Biochemist: Which surface of the target does the binder cover?

Structural biologist: A patch of helices and neighbouring strands on a putative PadR family transcriptional regulator from Bacillota. The 79-residue minibinder meets it mainly with its second helix. All structures and binding outcomes here come from a prediction model's scoring, not from experiments.

Biochemist: The target sequence is MVEGEMLKGVLKILVLKLISNEDLYGYALVKKLTQQSDGLVTIKEGTLYPILHSFEQSKDVSSYWQESETGRKRKYYQITEQGKETLKELITKWRQLETATNNVLGG

The starting binder is SSKEKKIEKYYSEAWKELMKKVDKIKRDHKKRRARRKLSSSSDDEDEDDDEEELFDQVEEPFDEFDKKIEAIIKRVLNQ

The predicted pose of the binder on its target:
Amino acid sequence: MVEGEMLKGVLKILVLKLISNEDLYGYALVKKLTQQSDGLVTIKEGTLYPILHSFEQSKDVSSYWQESETGRKRKYYQITEQGKETLKELITKWRQLETATNNVLGG
Amino acid sequence: SSKEKKIEKYYSEAWKELMKKVDKIKRDHKKRRARRKLSSSSDDEDEDDDEEELFDQVEEPFDEFDKKIEAIIKRVLNQ
């Protein structure tokens, strides 16, 4: 499992990508991240919510409350138009990093 | 700068208070889960619902923290 500062940057991209596919509340995000990474990437609330906070501050994500079928009120996160542009930039930079990394590592 | 150091100090203090609230929620959640296992058999679906409830319960403290930090930053930058 990748940890530390390298993981934090990747986690931001992954979280924003998941929100771009559908509006999600916190635990649903955790479940989808774990499922789609085949368990290789997990996230705890202490890391997840600061990431979501940062995206709300930058206006890349907005939020709203909705009641679930069980009666719980959940805060759903929704990508904004600005957030879609940010995601494109992040993916582009990630692919550039991926290429550079593979070139150095001989992959 | 003096303003950046002040903001960092307020953030650290607010973060510590947030973690105290989160830790209390986690302790209460752990006690409830332990009682359920003693009184009846539980399955993986019940444990997933318990974890989902934990995330739901910590959302409000994190939201309050976010609003507090935003207000503090605005105040410090306006001084």
């Amino acid at each position: 499992m990748v940890e530390g500062e390298m993981l934090k940057g990747v986690l931001k991209i992954l979280v924003l990508k998941l929100i771009s596919n559908e509006d999600l509340y916190g635990y649903a995000l955790v479940k989808k991240l774990t499922q789609q990474s085949d368990g290789l990437v997990t996230i705890k609330e202490g890391t997840l919510y600061p990431i979501l906070h940062s995206f709300e501050q930058s206006k890349d994500v907005s939020s709203y409350w909705q009641e679930s079928e069980t009666g719980r009120k959940r805060k759903y996160y929704q990508i904004t138009e600005q957030g879609k542009e940010t995601l494109k930039e992040l993916i582009t930079k990630w692919r550039q990093l991926e290429t550079a990394t593979n070139n150095v590592l001989g992959g | 700068s003096s303003k950046e150091k002040k903001i960092e100090k307020y953030y650290s203090e607010a973060w510590k208070e947030l973690m105290k609230k989160v830790d209390k929620i986690k302790r209460d959640h752990k006690k409830r889960r332990a009682r359920r296992k003693l009184s009846s058999s539980s399955d993986d679906e019940d444990e997933d619902d318990d974890e989902e409830e934990l995330f739901d319960q910590v959302e409000e403290p994190f939201d309050e923290f976010d609003k507090k930090i935003e207000a503090i930053i605005k105040r410090v930058l306006n001084q």

What does E52L/E53K do to the binder?

Structural biologist: Binder Glu52 hydrogen-bonds to target Tyr25, packs on Tyr27 and forms a salt bridge with Arg74, while binder Glu53 only grazes Arg72. Predicted affinity falls, and the model finds no reliable binding arrangement. Losing acids beside two target arginines may contribute, but the changes can't be separated.

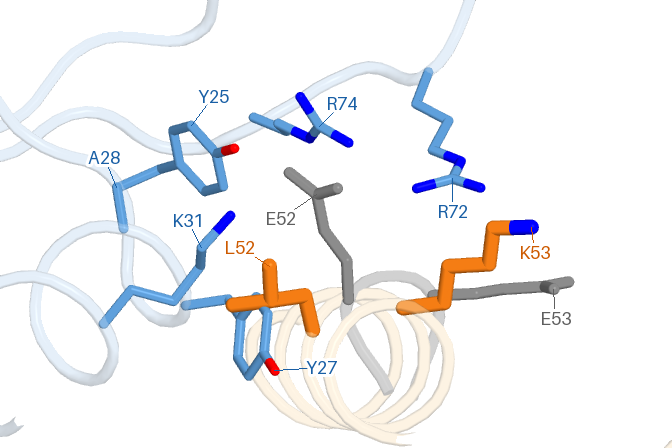
E52L/E53K overlaid on the earlier pose near Tyr25, Tyr27, Arg72 and Arg74, with old side chains gray, new ones orange and target residues blue. Each close-up shows one of several predicted models, with close polar atoms joined by dashes; the text follows the consensus of the predictions, so the two can differ.

Biochemist: And D66F?

Structural biologist: Asp66 hydrogen-bonds to and rests against the target's His53. With this change, predicted affinity rises. Phe66 covers Tyr49, Pro50 and His53, and binder Glu70 takes up a hydrogen bond to His53. That patch of rings probably suits an aromatic partner. This becomes the parent sequence.

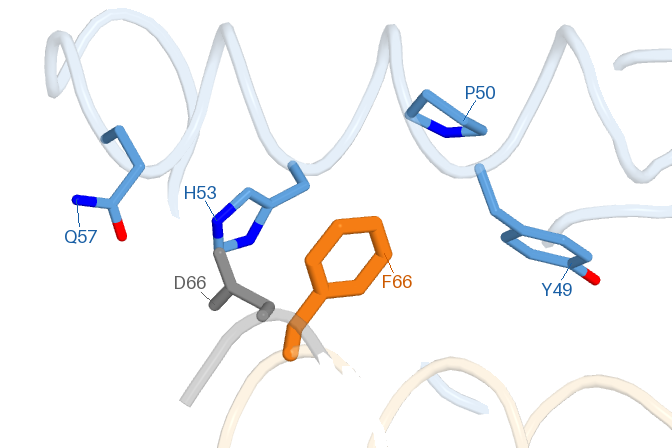
D66F beside target Tyr49, Pro50 and His53.

Biochemist: What about E51K/E52A/E59T?

Structural biologist: Glu51 leans on target Tyr27, Glu52 engages Tyr25, Tyr27 and Arg74, and Glu59 lies against Tyr49 and Lys75. The score hardly moves, so the parent sequence stays. Lys51 and Ala52 both touch Tyr27, while Thr59 hydrogen-bonds to Tyr49 and still meets Lys75. Glu52's polar contacts seem dispensable, at least in this combination.

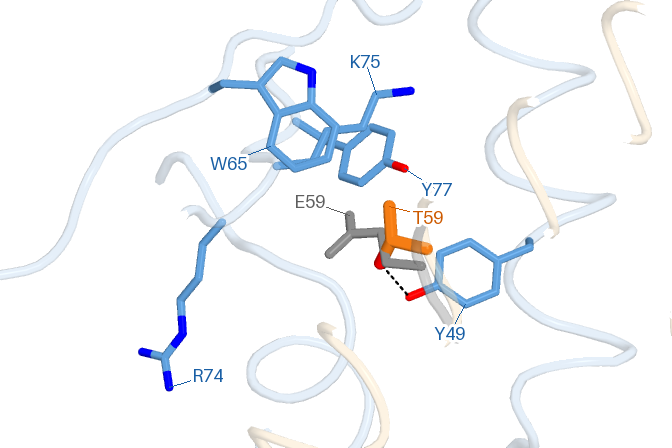
E59T near target Tyr49, Arg74 and Lys75.

Biochemist: How does E59Y/F62K/F66Q fare?

Structural biologist: All three original residues touch target Tyr49. Glu59 also meets Lys75, Phe62 covers Glu45 and Gly46, and Phe66 reaches Pro50 and His53. The design is far inferior by the score, with no dependable placement. Trading two rings for polar chains plausibly removes much of the hydrophobic contact.

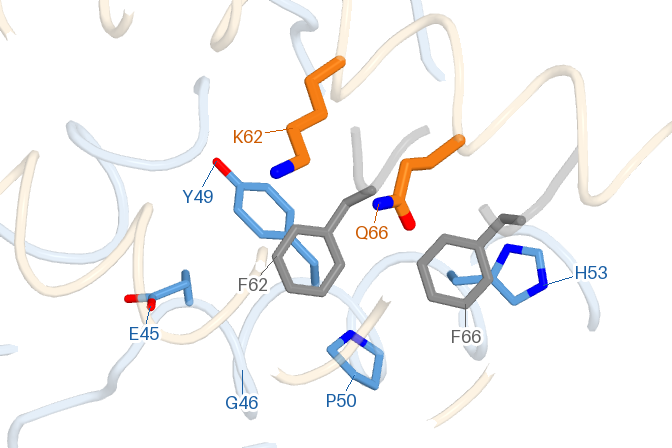
F62K/F66Q overlaid on the earlier pose by target Glu45, Gly46, Tyr49, Pro50 and His53.

Biochemist: And F62I/F66L?

Structural biologist: These phenylalanines together cover the target from Glu45 and Gly46 across Tyr49 to His53. Predicted affinity falls sharply, and the binder's position becomes uncertain. Both replacements are hydrophobic, so the size or flatness of at least one ring probably matters.

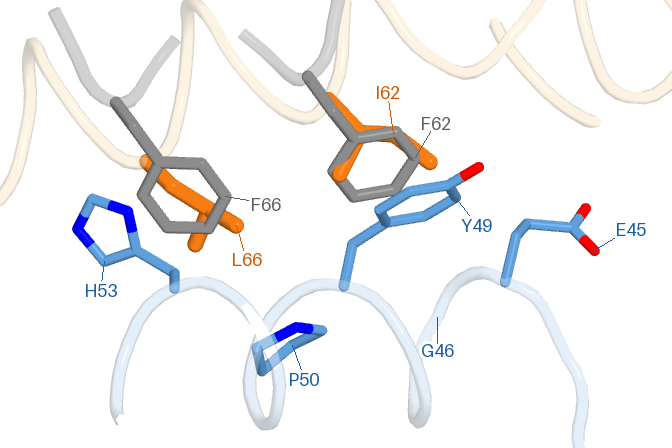
F62I/F66L facing target Gly46, Tyr49, Pro50 and His53.

Biochemist: What happens with E51D/F66Q?

Structural biologist: Glu51 touches target Tyr27, and Phe66 spans Tyr49, Pro50 and His53. This design is inferior by the score. Asp51 keeps Tyr27, but Gln66 retains only His53, which binder Glu70 lets go. The reduced coverage around position 66 is the likelier cause.

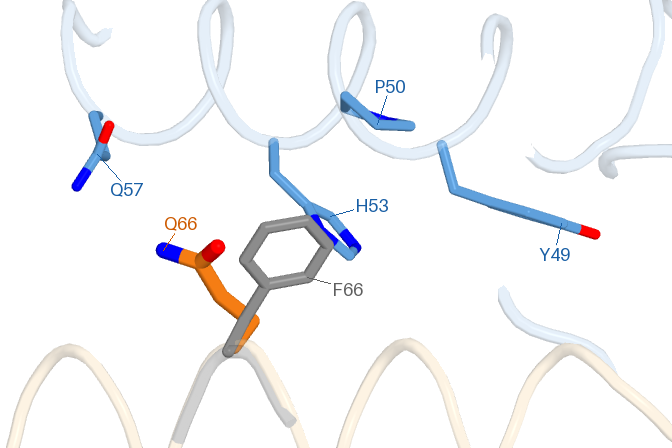
F66Q near target Tyr49, Pro50 and His53.

Biochemist: Does E53R make a difference?

Structural biologist: Glu53 just brushes the target's Arg72. Predicted affinity is essentially unchanged, and the parent sequence stands. Arg53 brings a like charge near Arg72, but this peripheral spot apparently tolerates it.

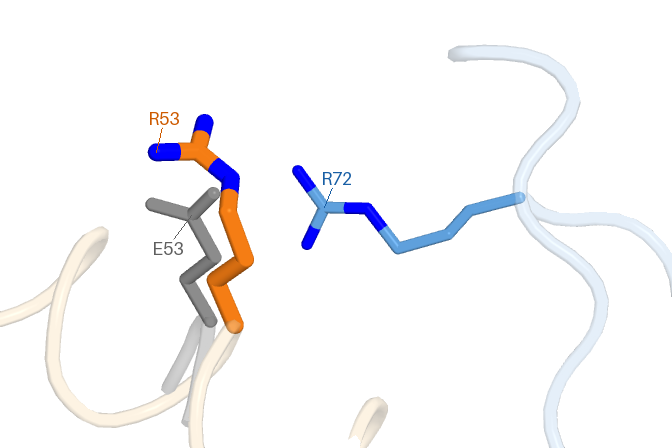
E53R next to target Arg72.

Biochemist: How about E52D/E59A/F62E?

Structural biologist: Glu52 links target Tyr25, Tyr27 and Arg74, Glu59 meets Tyr49 and Lys75, and Phe62 lies over Glu45, Gly46 and Tyr49. There is a steep fall in predicted affinity, and no trustworthy complex emerges. One suspect is Glu62, which would replace a ring with an acid beside Glu45.

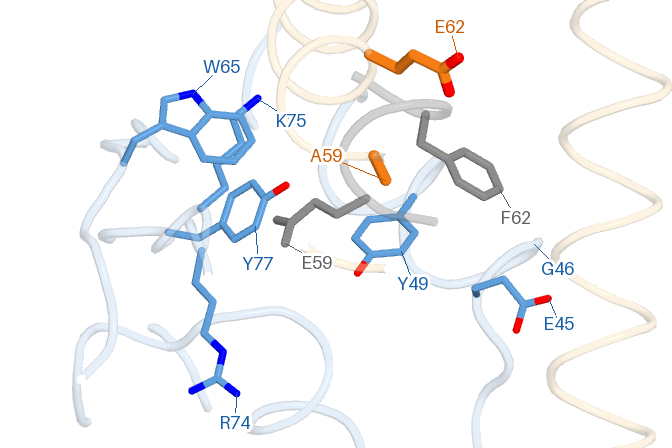
E59A/F62E overlaid on the earlier pose near target Glu45, Tyr49 and Lys75.

Biochemist: What does F55L do?

Structural biologist: Phe55 sits among target Tyr27, Val30, Glu45 and Tyr49. Predicted affinity falls. Leu55 reaches only Tyr27 and Val30, and binder Asp48 loses its bonds to Tyr27 and Lys31. Leucine seems too small to span this pocket.

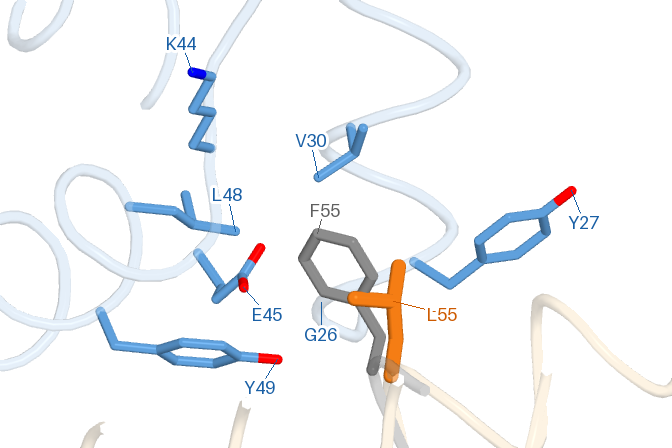
F55L among target Tyr27, Val30, Glu45 and Tyr49.

Biochemist: And E52Y/D56Y/E70Q?

Structural biologist: Glu52 forms a salt bridge with target Arg74, Asp56 pairs with both Arg72 and Arg74, and Glu70 hydrogen-bonds to His53 and Gln57. By the score the design is far inferior, and the model cannot settle on a pose. Removing both acids facing the arginines is a plausible cause, as is crowding by the tyrosines.

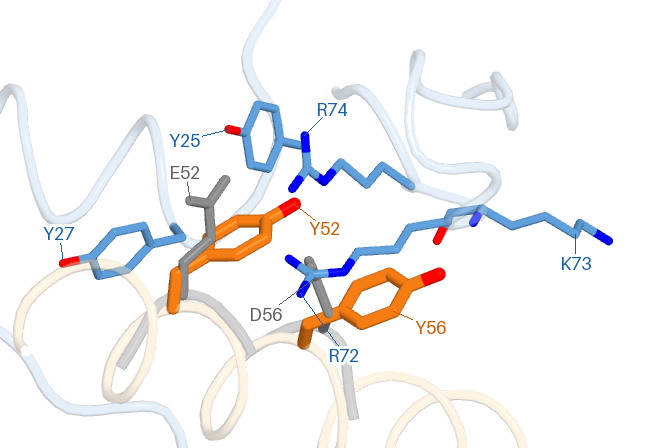
E52Y/D56Y overlaid on the earlier pose by target Tyr25, Arg72 and Arg74.

Biochemist: What about E52S/F66D?

Structural biologist: Glu52 contacts target Tyr25, Tyr27 and Arg74, and Phe66 covers Tyr49, Pro50 and His53. Here predicted affinity falls. Ser52 touches Tyr27 and hydrogen-bonds to Arg74. Asp66 holds only His53, displacing binder Glu70, and sits near the like-charged target Glu56. Undoing the earlier gain at 66 may be explanation enough.

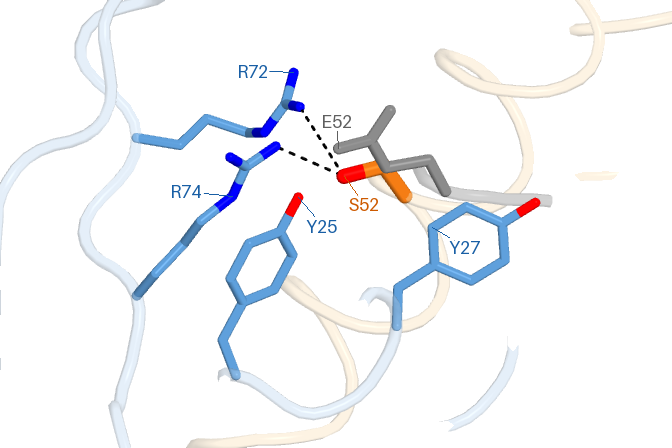
E52S beside target Tyr25, Tyr27 and Arg74.

Biochemist: How does E51K/V58A compare?

Structural biologist: Glu51 rests on target Tyr27, and Val58 on Glu45. It is inferior by the score. Lys51 still touches Tyr27, whereas Ala58 has no consistent partner, which suggests that position 58 needs some bulk to reach the target.

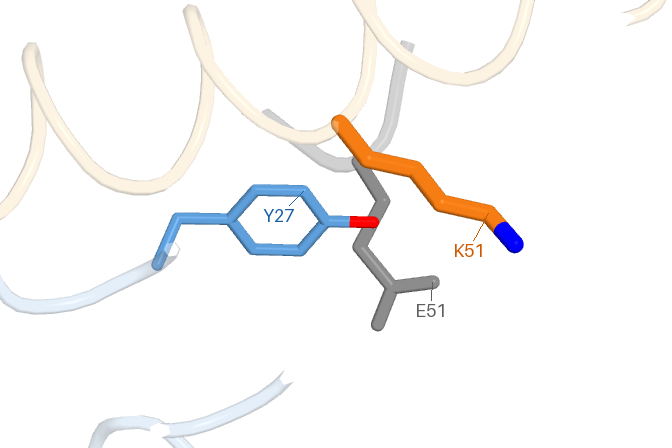
E51K against target Tyr27.

Biochemist: And F62V/F66M?

Structural biologist: Phe62 and Phe66 share target Tyr49, with Glu45 and Gly46 on one side and Pro50 and His53 on the other. Predicted affinity falls a long way, leaving no convincing binding mode. Again, non-aromatic hydrophobic chains seem unable to replace this pair.

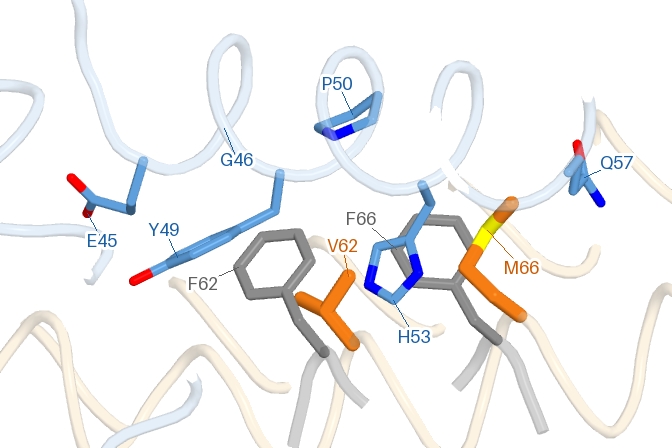
F62V/F66M facing target Gly46, Tyr49, Pro50 and His53.

Biochemist: What comes of D48W?

Structural biologist: Asp48 hydrogen-bonds to target Tyr27 and forms a salt bridge with Lys31. The design is about level by the score and isn't carried forward. Trp48 lies against the same two residues, so packing may offset the lost polar bonds.

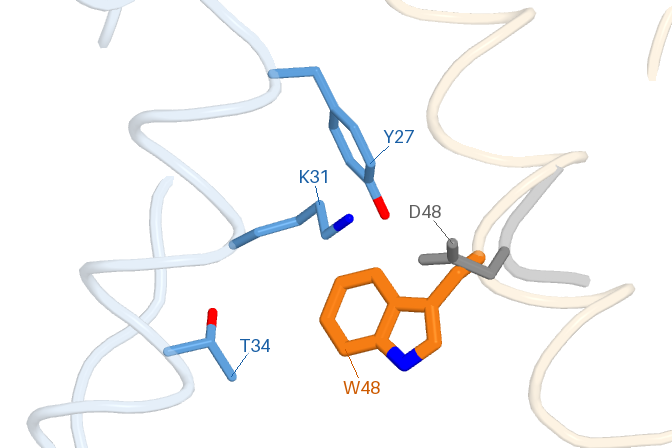
D48W beside target Tyr27 and Lys31.

Biochemist: And D48K/F55W?

Structural biologist: Asp48 holds target Tyr27 and Lys31, while Phe55 contacts Tyr27, Val30, Glu45 and Tyr49. Predicted affinity rises markedly. Lys48 scarcely reaches Tyr27, but Trp55 keeps all four partners and adds Lys44 and Leu48. A better-filled pocket is the likely reason, although neither change appears alone. This is now the parent sequence.

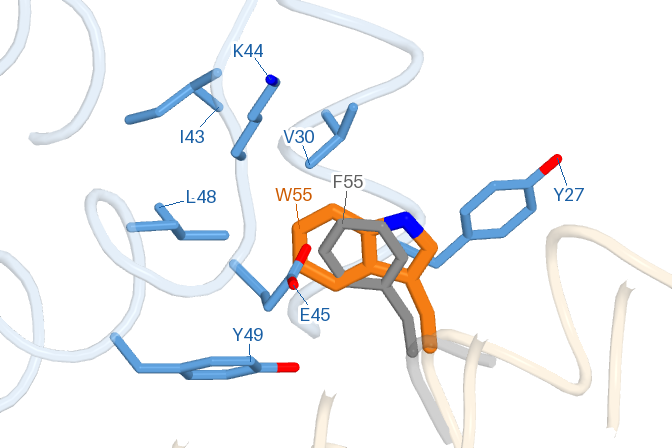
F55W among target Tyr27, Val30, Lys44, Glu45, Leu48 and Tyr49.

Biochemist: What does E51K do by itself?

Structural biologist: Glu51 still leans on target Tyr27. The design is far inferior by the score. Lys51 touches the same ring, so the contacts don't explain it. This change was tolerated in one combination with Asp48 present, so perhaps lysines at both 48 and 51 put too much positive charge near target Lys31.

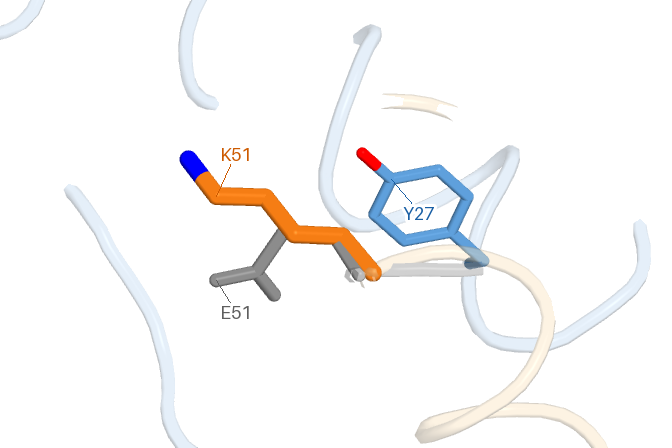
E51K next to target Tyr27.

Biochemist: What about E52M/F62M?

Structural biologist: Glu52 bonds to target Tyr25 and Arg74 and touches Tyr27, while Phe62 covers Glu45, Gly46 and Tyr49. Predicted affinity falls heavily. Met52 packs against Tyr27 and Arg74 without the polar bonds, and Met62 misses Gly46. Either could contribute, but every design lacking Phe62 scores far lower.

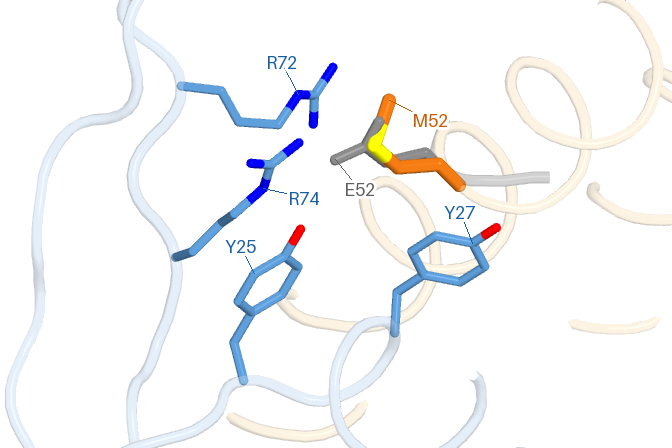
E52M near target Tyr25, Tyr27 and Arg74.

Biochemist: And K48D/E51K/V58F?

Structural biologist: Lys48 hardly meets target Tyr27, Glu51 rests on it, and Val58 touches Glu45. The design is superior by the score and becomes the parent sequence. Asp48 regains its bonds to Tyr27 and Lys31, Lys51 stays on Tyr27, and Phe58 contacts both Glu45 and Tyr49. Binder Glu59 shifts from Lys75 to hydrogen-bond with Tyr49 and the Gly26 backbone. The restored acid may make Lys51 acceptable and the new ring may add packing, but the credit can't be divided.

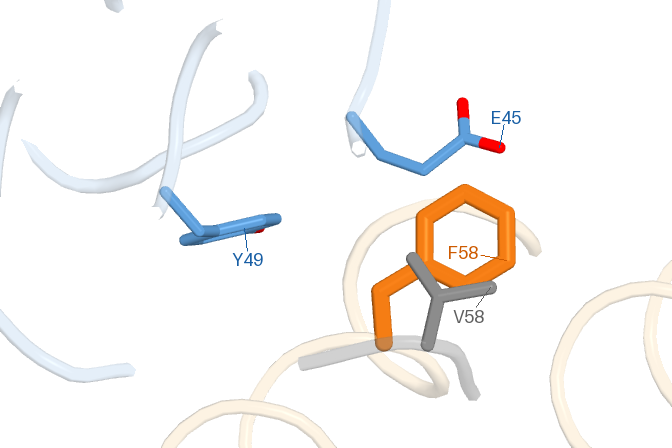
V58F against target Glu45 and Tyr49.

Biochemist: Which design is best overall?

Structural biologist: That last one, which carries E51K/F55W/V58F/D66F relative to the start. Its predicted affinity is far higher, and its interface is modelled with confidence.

Its sequence is SSKEKKIEKYYSEAWKELMKKVDKIKRDHKKRRARRKLSSSSDDEDEDDDKEELWDQFEEPFDEFFKKIEAIIKRVLNQ

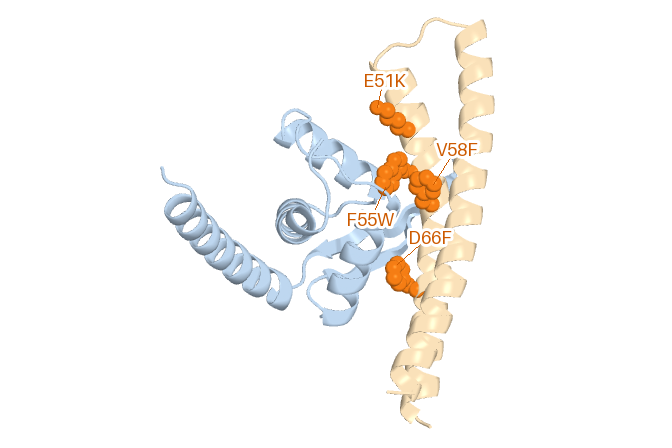
The final complex, with the target pale blue, the binder pale orange and side chains that differ from the start as orange spheres.

Biochemist: So what does this target want from a binder?

Structural biologist: The predictions favor a helix with an aromatic stripe around target Tyr49. That means tryptophan at binder position 55, filling the pocket by Tyr27, Val30 and Leu48, and phenylalanines at 58, 62 and 66, running from Glu45 to His53. The evidence is most direct for 55 and 66, since 58 and 62 change only alongside other positions.

Acids flank the stripe in the best model: binder Asp48 faces Lys31, Glu52 and Asp56 face the Arg72 and Arg74 patch, and Glu70 meets His53. Positions 48 and 53 tolerate some variety, and 52 sometimes does. The predictions argue against smaller or polar side chains in the stripe, against replacing both acids at 52 and 56, and against lysines at 48 and 51 together.